The target is metalloproteinase inhibitor 4.

Target sequence: MPWSPLAALSWALVLRLLALLWPPGRGEACSCAPAHPQQHVCHSALVIRAKISSEKVVPASEDPADTQKMIRYEIKQIKMFKGFEKAKDIQYVYTPFDSSLCGVKLETNSQKQYLLTGQILSDGKVFIHLCNYIEPWEDLSLVQRESLNHHYHQNCGCQITTCYAVPCTISAPDECLWTDWLLERKLYGYQAQHYVCMKHVDGICSWYRGHLHLRKEYVDIVQP

Starting minibinder: MSEREELFKDFLILAQELAQRRSEKLLDELIDKAEELEGRKLTPEEKEIFALLFMSDKEGSQKFFDALVDLYKKFRDEDDEDFF

Predicted starting complex, target first:
């Protein structure tokens, strides 16, 4: 029975190379499409500022065969920026228990305040996960805090496109190019902290640098 | 982040807008930002160079912005905060 040792070695080498090229089987749990803070506000059903009073692990559904768990956070709503027509005062927000399902860990029973963005499920529950825009309130810039009141949701007619590499060009007049990754290797960089994509009366969108009342030395890029 | 680094990021954001839209208003704003960054007025010759680089055809303007981005990324990666 003549078989080539070279053929057997070659086949084993192929299998070894495939094994080496196979990615490790540990999922990083949750992976999110990048979005500018303005896009998060525009695409979310709810945008609120809140403290977290307590947490409780609850079943994900009323079906006793469903072993999935959620964390129910009790919140004290400080301000609602978006979602008034759906809920006036939100007492609970829900997130997956498992980080592999994009669950969010929030500090409870503290002075810490959060910006929360999320969705309303068909059963009326407010749902949040890691791919929402969720930040400690203290980590927001003053421009972001101001823009949450009006500028973000007033400009949801603009499109924001993430630039990963050059070239990066607009394809429509209502498009702004988001360059924080391109320039800084991070998604929530200088442009996310200080700029709003605003629609002009002619339907063209462009970046406007936010003004602080006390920082008159900064000049808007597109100020007439 | 230093005030100079913020000014340079503002300049790059404005340069991107100028490369996309190529308006004289945006060019004037870019020149104003460059003067703020340098702490002096630009000479007429320097302003003409900006006009040449950014107000050429759209392809040329975009290529120059792309080169600025590549240069900025190289120096960001060298851990030299005083480069700018």
């Amino acid at each position: 029975m003549p078989w080539s040792p070279l053929a057997a070695l070659s086949w084993a080498l192929v299998l070894r190379l495939l094994a080496l090229l196979w990615p490790p089987g540990r999922g990083e749990a949750c992976s999110c499409a990048p979005a500018h803070p303005q896009q998060h506000v525009c695409h979310s059903a709810l945008v609120i500022r809140a403290k977290i009073s307590s947490e409780k692990v609850v079943p994900a559904s009323e079906d006793p065969a469903d072993t999935q768990k959620m964390i129910r956070y009790e919140i004290k709503q400080i301000k609602m920026f978006k979602g008034f027509e759906k809920a006036k005062d939100i007492q609970y927000v829900y997130t997956p228990f498992d980080s592999s399902l994009c669950g969010v860990k929030l500090e409870t029973n503290s002075q810490k305040q959060y910006l929360l963005t999320g969705q309303i499920l068909s059963d009326g529950k407010v749902f949040i996960h890691l791919c929402n825009y969720i930040e400690p309130w203290e980590d927001l810039s003053l421009v972001q805090r101001e823009s949450l009141n009006h500028h973000y949701h007033q400009n949801c007619g603009c499109q924001i496109t993430t630039c990963y590499a050059v070239p990066c060009t607009i394809s429509a007049p209502d498009e702004c190019l988001w360059t924080d990754w391109l320039l800084e290797r991070k998604l929530y960089g200088y442009q996310a902290q200080h700029y709003v994509c605003m629609k002009h009366v002619d339907g063209i969108c462009s970046w406007y640098r936010g003004h602080l009342h006390l920082r008159k030395e900064y000049v808007d890029i597109v100020q007439p | 982040m230093s005030e100079r680094e913020e000014l340079f990021k503002d300049f790059l954001i404005l340069a991107q807008e100028l490369a996309q839209r190529r308006s004289e208003k945006l060019l004037d704003e870019l020149i104003d930002k460059a003067e703020e960054l340098e702490g002096r007025k630009l000479t007429p010759e320097e302003k003409e160079i900006f006009a040449l680089l950014f107000m050429s055809d759209k392809e040329g303007s975009q290529k120059f912005f792309d080169a600025l981005v590549d240069l900025y990324k190289k120096f960001r990666d060298e851990d030299d905060e005083d480069f700018f």

All structures and binding effects described here are computed predictions, not measurements.

## Mutant 1: D66A

Asp66, in helix 4 of the binder, rests against the target's loop residues Val166 and Pro167. D66A is predicted to be helpful, and this mutant becomes the template, the design on which further changes are made. Ala66 keeps only the Val166 contact, while the binder's Gln20 gains a hydrogen bond to the backbone of target Cys168. A methyl group probably suits this nonpolar patch better than a carboxylate, which is costly to strip of water.

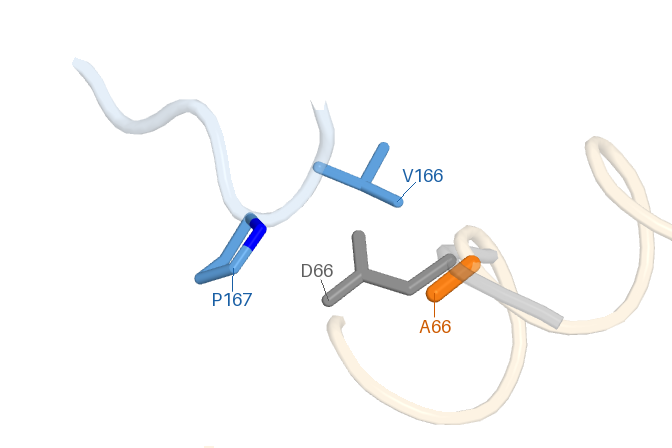
D66A beside target Val166 and Pro167, with the old side chain gray, the new one orange and target residues blue. Dashes in these pictures mark polar contacts in a single prediction; the text follows the consensus of the predictions, so the two can differ.

## Mutant 2: I13V+Q16L+R21Q+Q62E

In binder helix 1, Ile13 meets the target's Tyr190, Gln191, Tyr195 and Trp207. Binder Gln16 lies against target Leu177 and bonds to its backbone, and Arg21 bonds to the target backbone at Pro173, Glu175 and Cys205. Binder Gln62 touches target Thr169.

Predicted affinity hardly moves, and the template is kept. Val13 retains Tyr195 and Trp207, Leu16 and Glu62 keep their neighbors, and the hydrogen bonds from positions 16 and 21 disappear. Gains and losses may cancel.

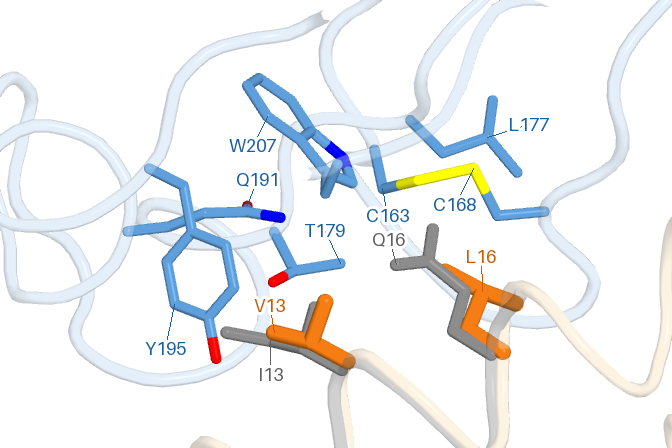
I13V and Q16L near target Leu177, Gln191, Tyr195 and Trp207.

## Mutant 3: E6A

Binder Glu6 leans on target Tyr190 and forms a salt bridge with Arg209. Trimming it to alanine is predicted to be harmless, though the change is not carried forward. Ala6 still reaches Tyr190, and the lost salt bridge seems dispensable, perhaps because binder Asp10 also pairs with Arg209.

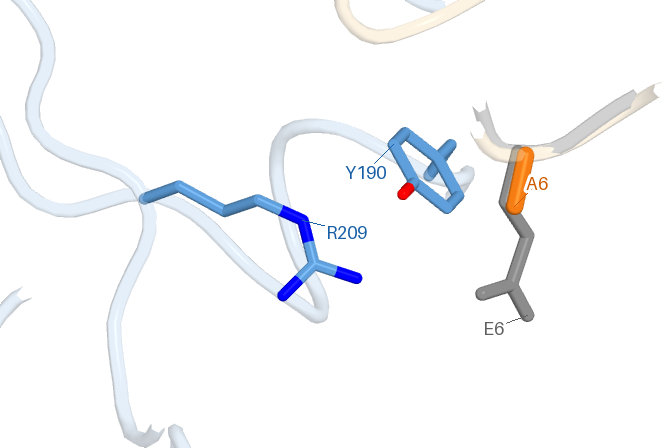
E6A with target Tyr190 and Arg209.

## Mutant 4: R21L

Besides its backbone hydrogen bonds, binder Arg21 lies along target Ile204. The leucine mutant comes out about level with the template, which stays. Leu21 gives up the bonds but keeps Ile204, suggesting that nonpolar contact can compensate for them.

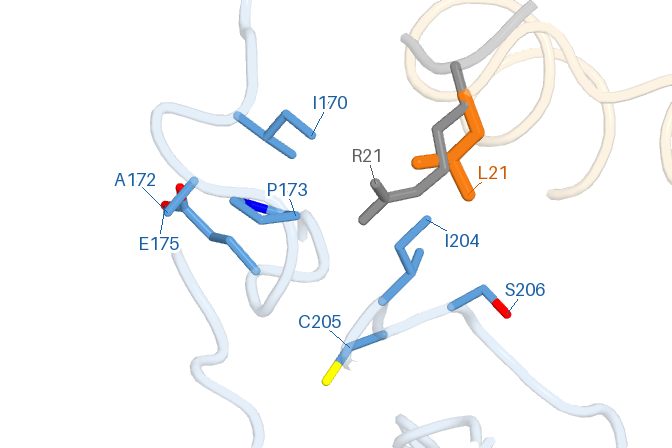
R21L among target Pro173, Glu175, Ile204 and Cys205.

## Mutant 5: K9F+I13V+R21Q+E36A

Binder Lys9 touches target Tyr190 and pairs with Glu184. Ile13 sits against the target's aromatic rings, Arg21 bonds to its backbone, and Glu36 in binder helix 2 has no lasting contact with it.

This mutant is a poorer predicted binder and is set aside. The binder shifts position, Phe9 reaches target Leu183, Val13 loses Tyr190 and Gln191, and Gln21 only grazes Ile204. This comparison cannot assign the loss to any one change.

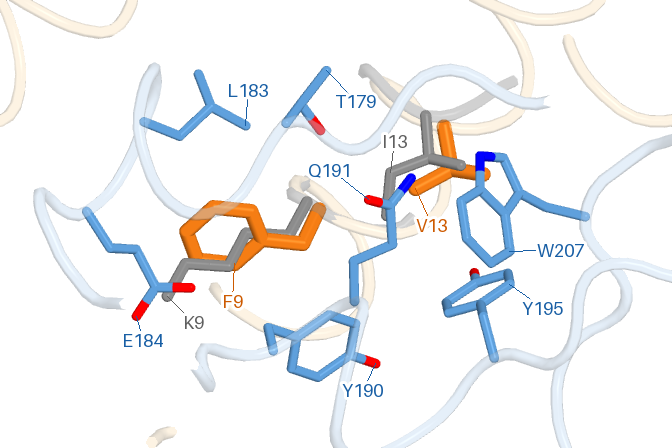
K9F and I13V near target Leu183, Glu184, Tyr190, Tyr195 and Trp207.

## Mutant 6: Q20M+R21F+K73T+R76I

Binder Gln20 bonds to the target backbone at Cys168 and Ile170, next to the bonds made by Arg21. In helix 4, Lys73 brushes target Leu182, and Arg76 brushes Leu183 and Glu184.

Predicted affinity falls sharply, and the template stands. The mutant cannot be placed reliably, so its contacts are unknown. Removing the hydrogen-bonding groups at positions 20 and 21 together is a plausible cause, although the helix 4 changes may contribute.

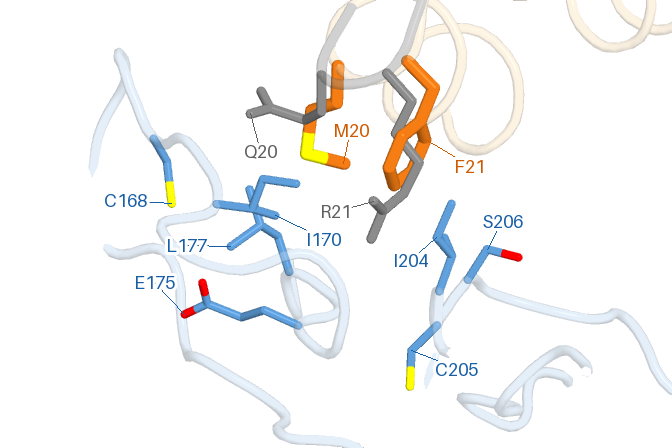
Q20M and R21F with target Cys168, Ile170, Glu175 and Cys205.

## Mutant 7: E6F+D10E+F65D+A66I

Binder Glu6 and Asp10 pair with target Arg209, and Asp10 also hydrogen-bonds to Tyr190 and Tyr195. Binder Phe65 and Ala66 cover target Val166.

The combination is strongly disfavored by the calculation and is dropped. No dependable binding geometry emerges. Asp65 would bring charge to a nonpolar patch, and the longer Glu10 might misalign the bonds to the tyrosines, but neither change is tested alone.

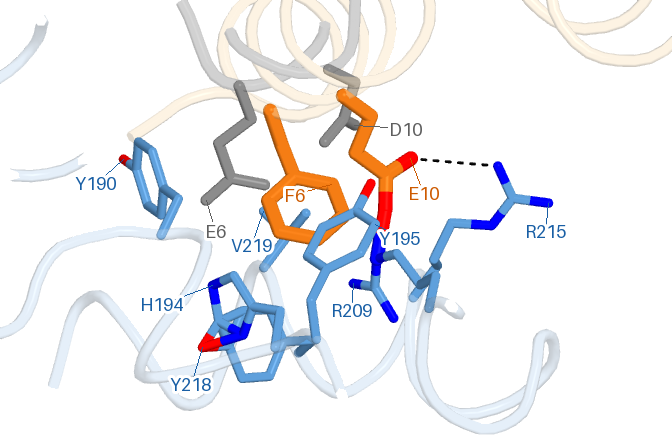
E6F and D10E near target Tyr190, Tyr195 and Arg209.

## Mutant 8: R21Q

Here binder Arg21, the partner of target Pro173, Glu175, Ile204 and Cys205, is the only residue changed. The mutant comes out behind in the prediction and is not kept. Gln21 bonds only to Cys205, and neighboring Gln20 loses target Cys168 and Thr169. Since leucine is tolerated here, glutamine probably falls short by offering neither arginine's reach nor leucine's nonpolar surface. Other changes may have masked this cost in mutant 2.

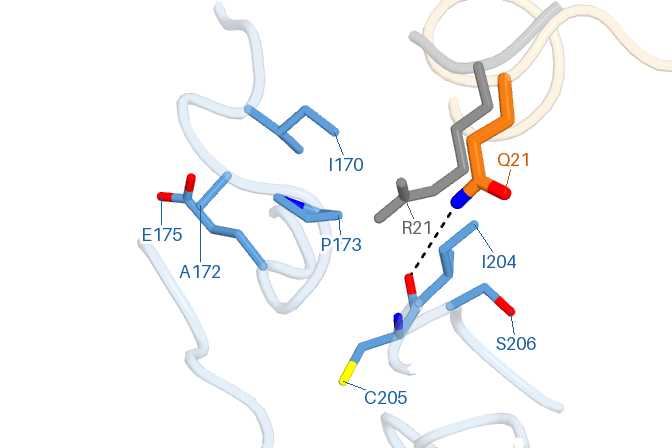
R21Q beside target Pro173, Glu175, Ile204 and Cys205.

## Mutant 9: I13W

Binder Ile13 nestles among target Tyr190, Gln191, Tyr195 and Trp207. Tryptophan here is predicted to be very harmful, leaving the template unchanged. The calculation finds no convincing arrangement of the complex. The indole is probably too large for a site that accommodates isoleucine or valine.

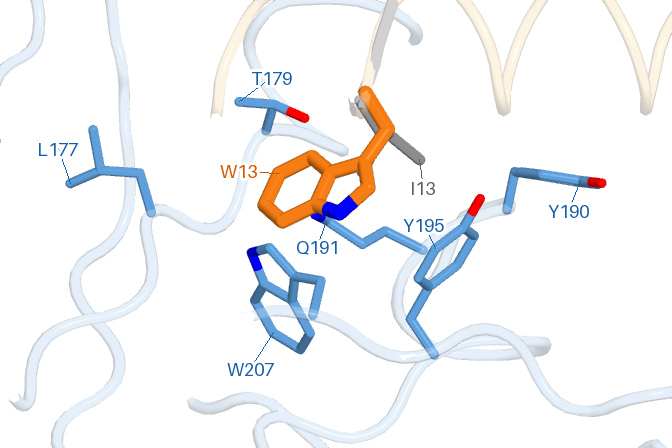
I13W laid onto the earlier design's pose, with target Tyr190, Gln191, Tyr195 and Trp207.

## Mutant 10: E17R+Q20F+R21L+A66L

Binder Glu17 lies against target Ser206 and Trp207, Gln20 and Arg21 bond to the target backbone, and Ala66 touches target Val166.

The mutant is a much poorer predicted binder and is discarded. Its placement is too uncertain to read contacts from. R21L is harmless alone in the prediction, which points to the other changes or their combination. As in mutant 6, positions 20 and 21 both lose their polar groups.

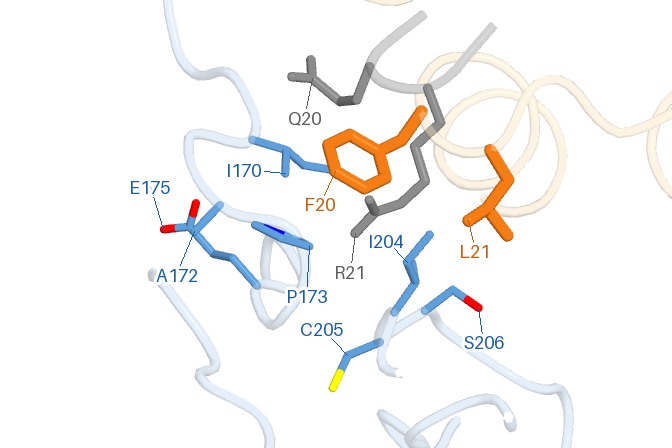
Q20F and R21L near target Ile170, Pro173, Glu175 and Ile204.

## Mutant 11: E17K

This change reverses the charge of binder Glu17, beside target Ser206 and Trp207. Predicted affinity falls, so glutamate stays. Lys17 gains a hydrogen bond to the Trp207 backbone, but the binder's Ile13, Gln20 and Arg21 lose contact with target Trp207, Thr169 and Glu175, respectively. The new bond seems to come at the expense of fit along helix 1.

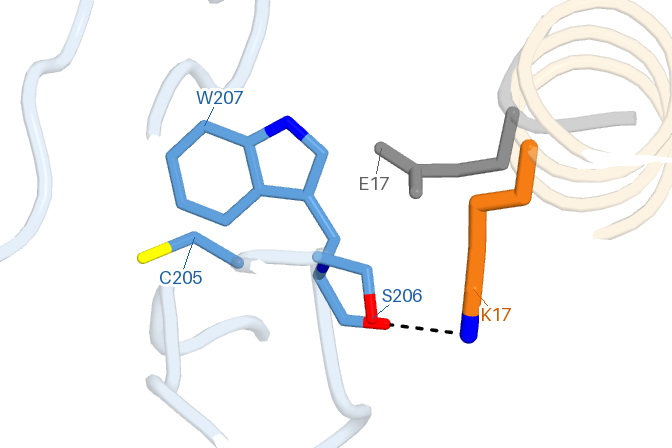
E17K with target Cys205, Ser206 and Trp207.

## Mutant 12: M1Y+E6N+D10V+Q62T

Binder Met1, Glu6 and Asp10 gather around target Tyr190, with both acids pairing with Arg209, while binder Gln62 touches target Thr169.

This mutant comes out far behind in the prediction and is not retained. It has no trustworthy bound structure. Valine cannot make the polar contacts of Asp10, which mutant 7 also replaces, so position 10 is a reasonable but unproven suspect.

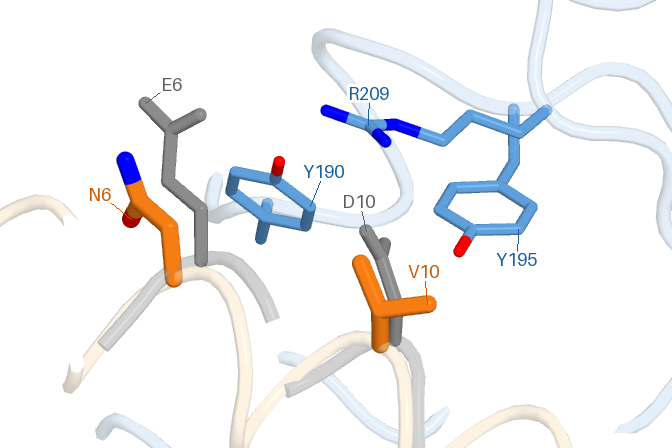
E6N and D10V beside target Tyr190, Tyr195 and Arg209.

## Mutant 13: K9F+I13V

Binder Lys9 forms a salt bridge with target Glu184 and, like Ile13 a turn away, touches Tyr190. The paired changes are favored by the calculation and give the new template.

Phe9 spreads across target Asp180, Leu183, Glu184, Tyr190 and Gln191, while Val13 keeps Tyr195 and Trp207. Binder Phe65 and Lys73 gain contacts with target Leu182. The ring's broad packing probably outweighs the lost salt bridge, and valine may leave it room. The same pair appears in mutant 5, implicating R21Q or E36A in that loss; mutant 8 points toward R21Q.

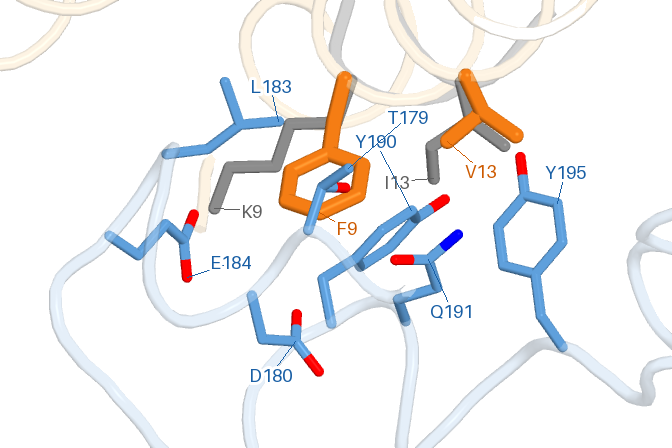
K9F and I13V among target Asp180, Leu183, Glu184, Tyr190, Gln191 and Tyr195.

## Mutant 14: K33V

Lys33, in binder helix 2, makes no persistent contact with the target. With valine in its place, predicted affinity falls steeply, and the change is rejected. Val33 also stays clear of the target, yet the binder shifts: Phe9 loses target Asp180 and Gln191, and Phe65 loses Val166. Direct contacts do not explain the shift. Valine's low helix propensity may disturb the binder's fold.

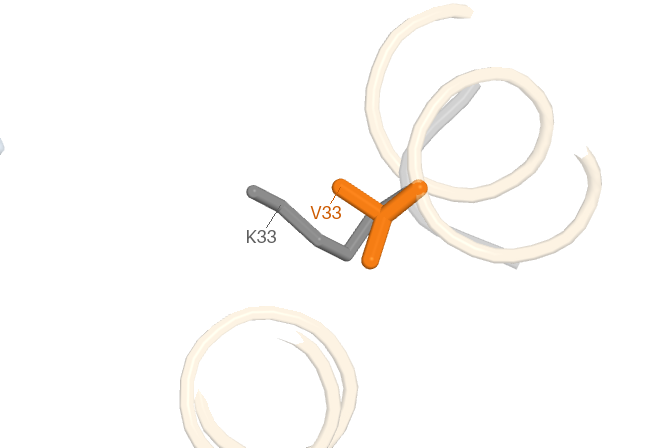
K33V, with the old binder laid onto the new pose and no target residue close enough to draw.

## Mutant 15: L7I+Q16L+Q20N+F50Y

Binder Gln16 and Gln20 both touch target Leu177, and Gln20 also holds the loop from Cys168 to Ile170. Binder Leu7 and Phe50 have no stable target partners.

Predicted affinity rises, and all the changes enter the template. Leu16 lies against Cys168 and Leu177, while Asn20 releases Leu177 but keeps its backbone bonds. Binder Arg21 now touches Ile170, and Gln62 bonds to the Cys168 backbone. The shorter amide and the nonpolar leucine may let this target loop settle closer, though individual contributions are unresolved.

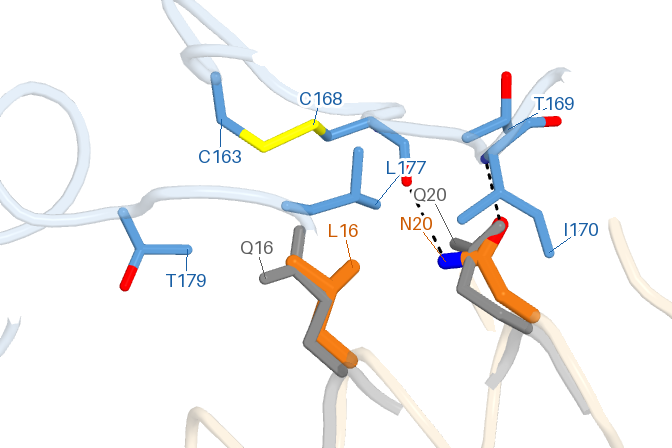
Q16L and Q20N near target Cys168, Thr169, Ile170 and Leu177.

## The resulting design

Mutant 15 is the best overall and a far better predicted binder than the starting design. It carries L7I+K9F+I13V+Q16L+Q20N+F50Y+D66A, and its interface is modelled with confidence.

Final sequence: MSEREEIFFDFLVLALELANRRSEKLLDELIDKAEELEGRKLTPEEKEIYALLFMSDKEGSQKFFAALVDLYKKFRDEDDEDFF

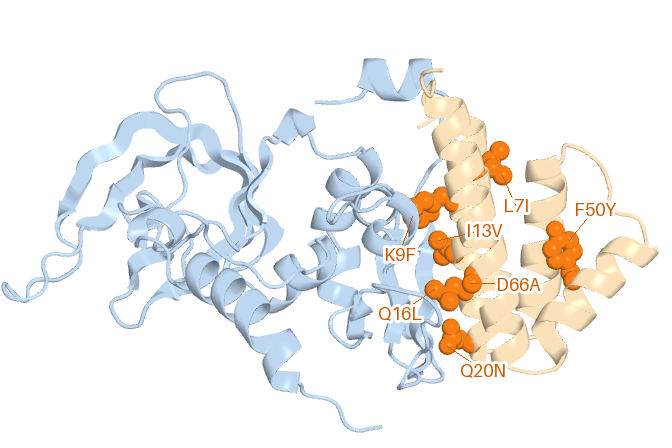
The final complex, with the target pale blue, the binder pale orange and side chains that differ from the start as orange spheres.

The predictions favor a binder whose helix 1 combines fitted nonpolar side chains with well-placed polar ones. Phenylalanine at position 9, paired with valine at 13, covers target Leu183 and the aromatic cluster of Tyr190, Tyr195 and Trp207. Binder Asp10 is best left bonded to those tyrosines and Arg209, whereas the charge at position 6 appears optional. Further along, the favored pattern is leucine at 16, an amide at 20 and arginine at 21, the latter two bonding to the target backbone; leucine is also tolerated at 21. In helix 4, alanine at 66 joins Phe65 against target Val166, while Val69 and Tyr72 cover target Leu183.

The calculation disfavors tryptophan at binder position 13, lysine at 17, glutamine alone at 21 and aspartate at 66, as well as the combinations that replace Asp10 or make both 20 and 21 nonpolar. It also disfavors valine at 33, so a position outside the interface cannot be assumed free to change.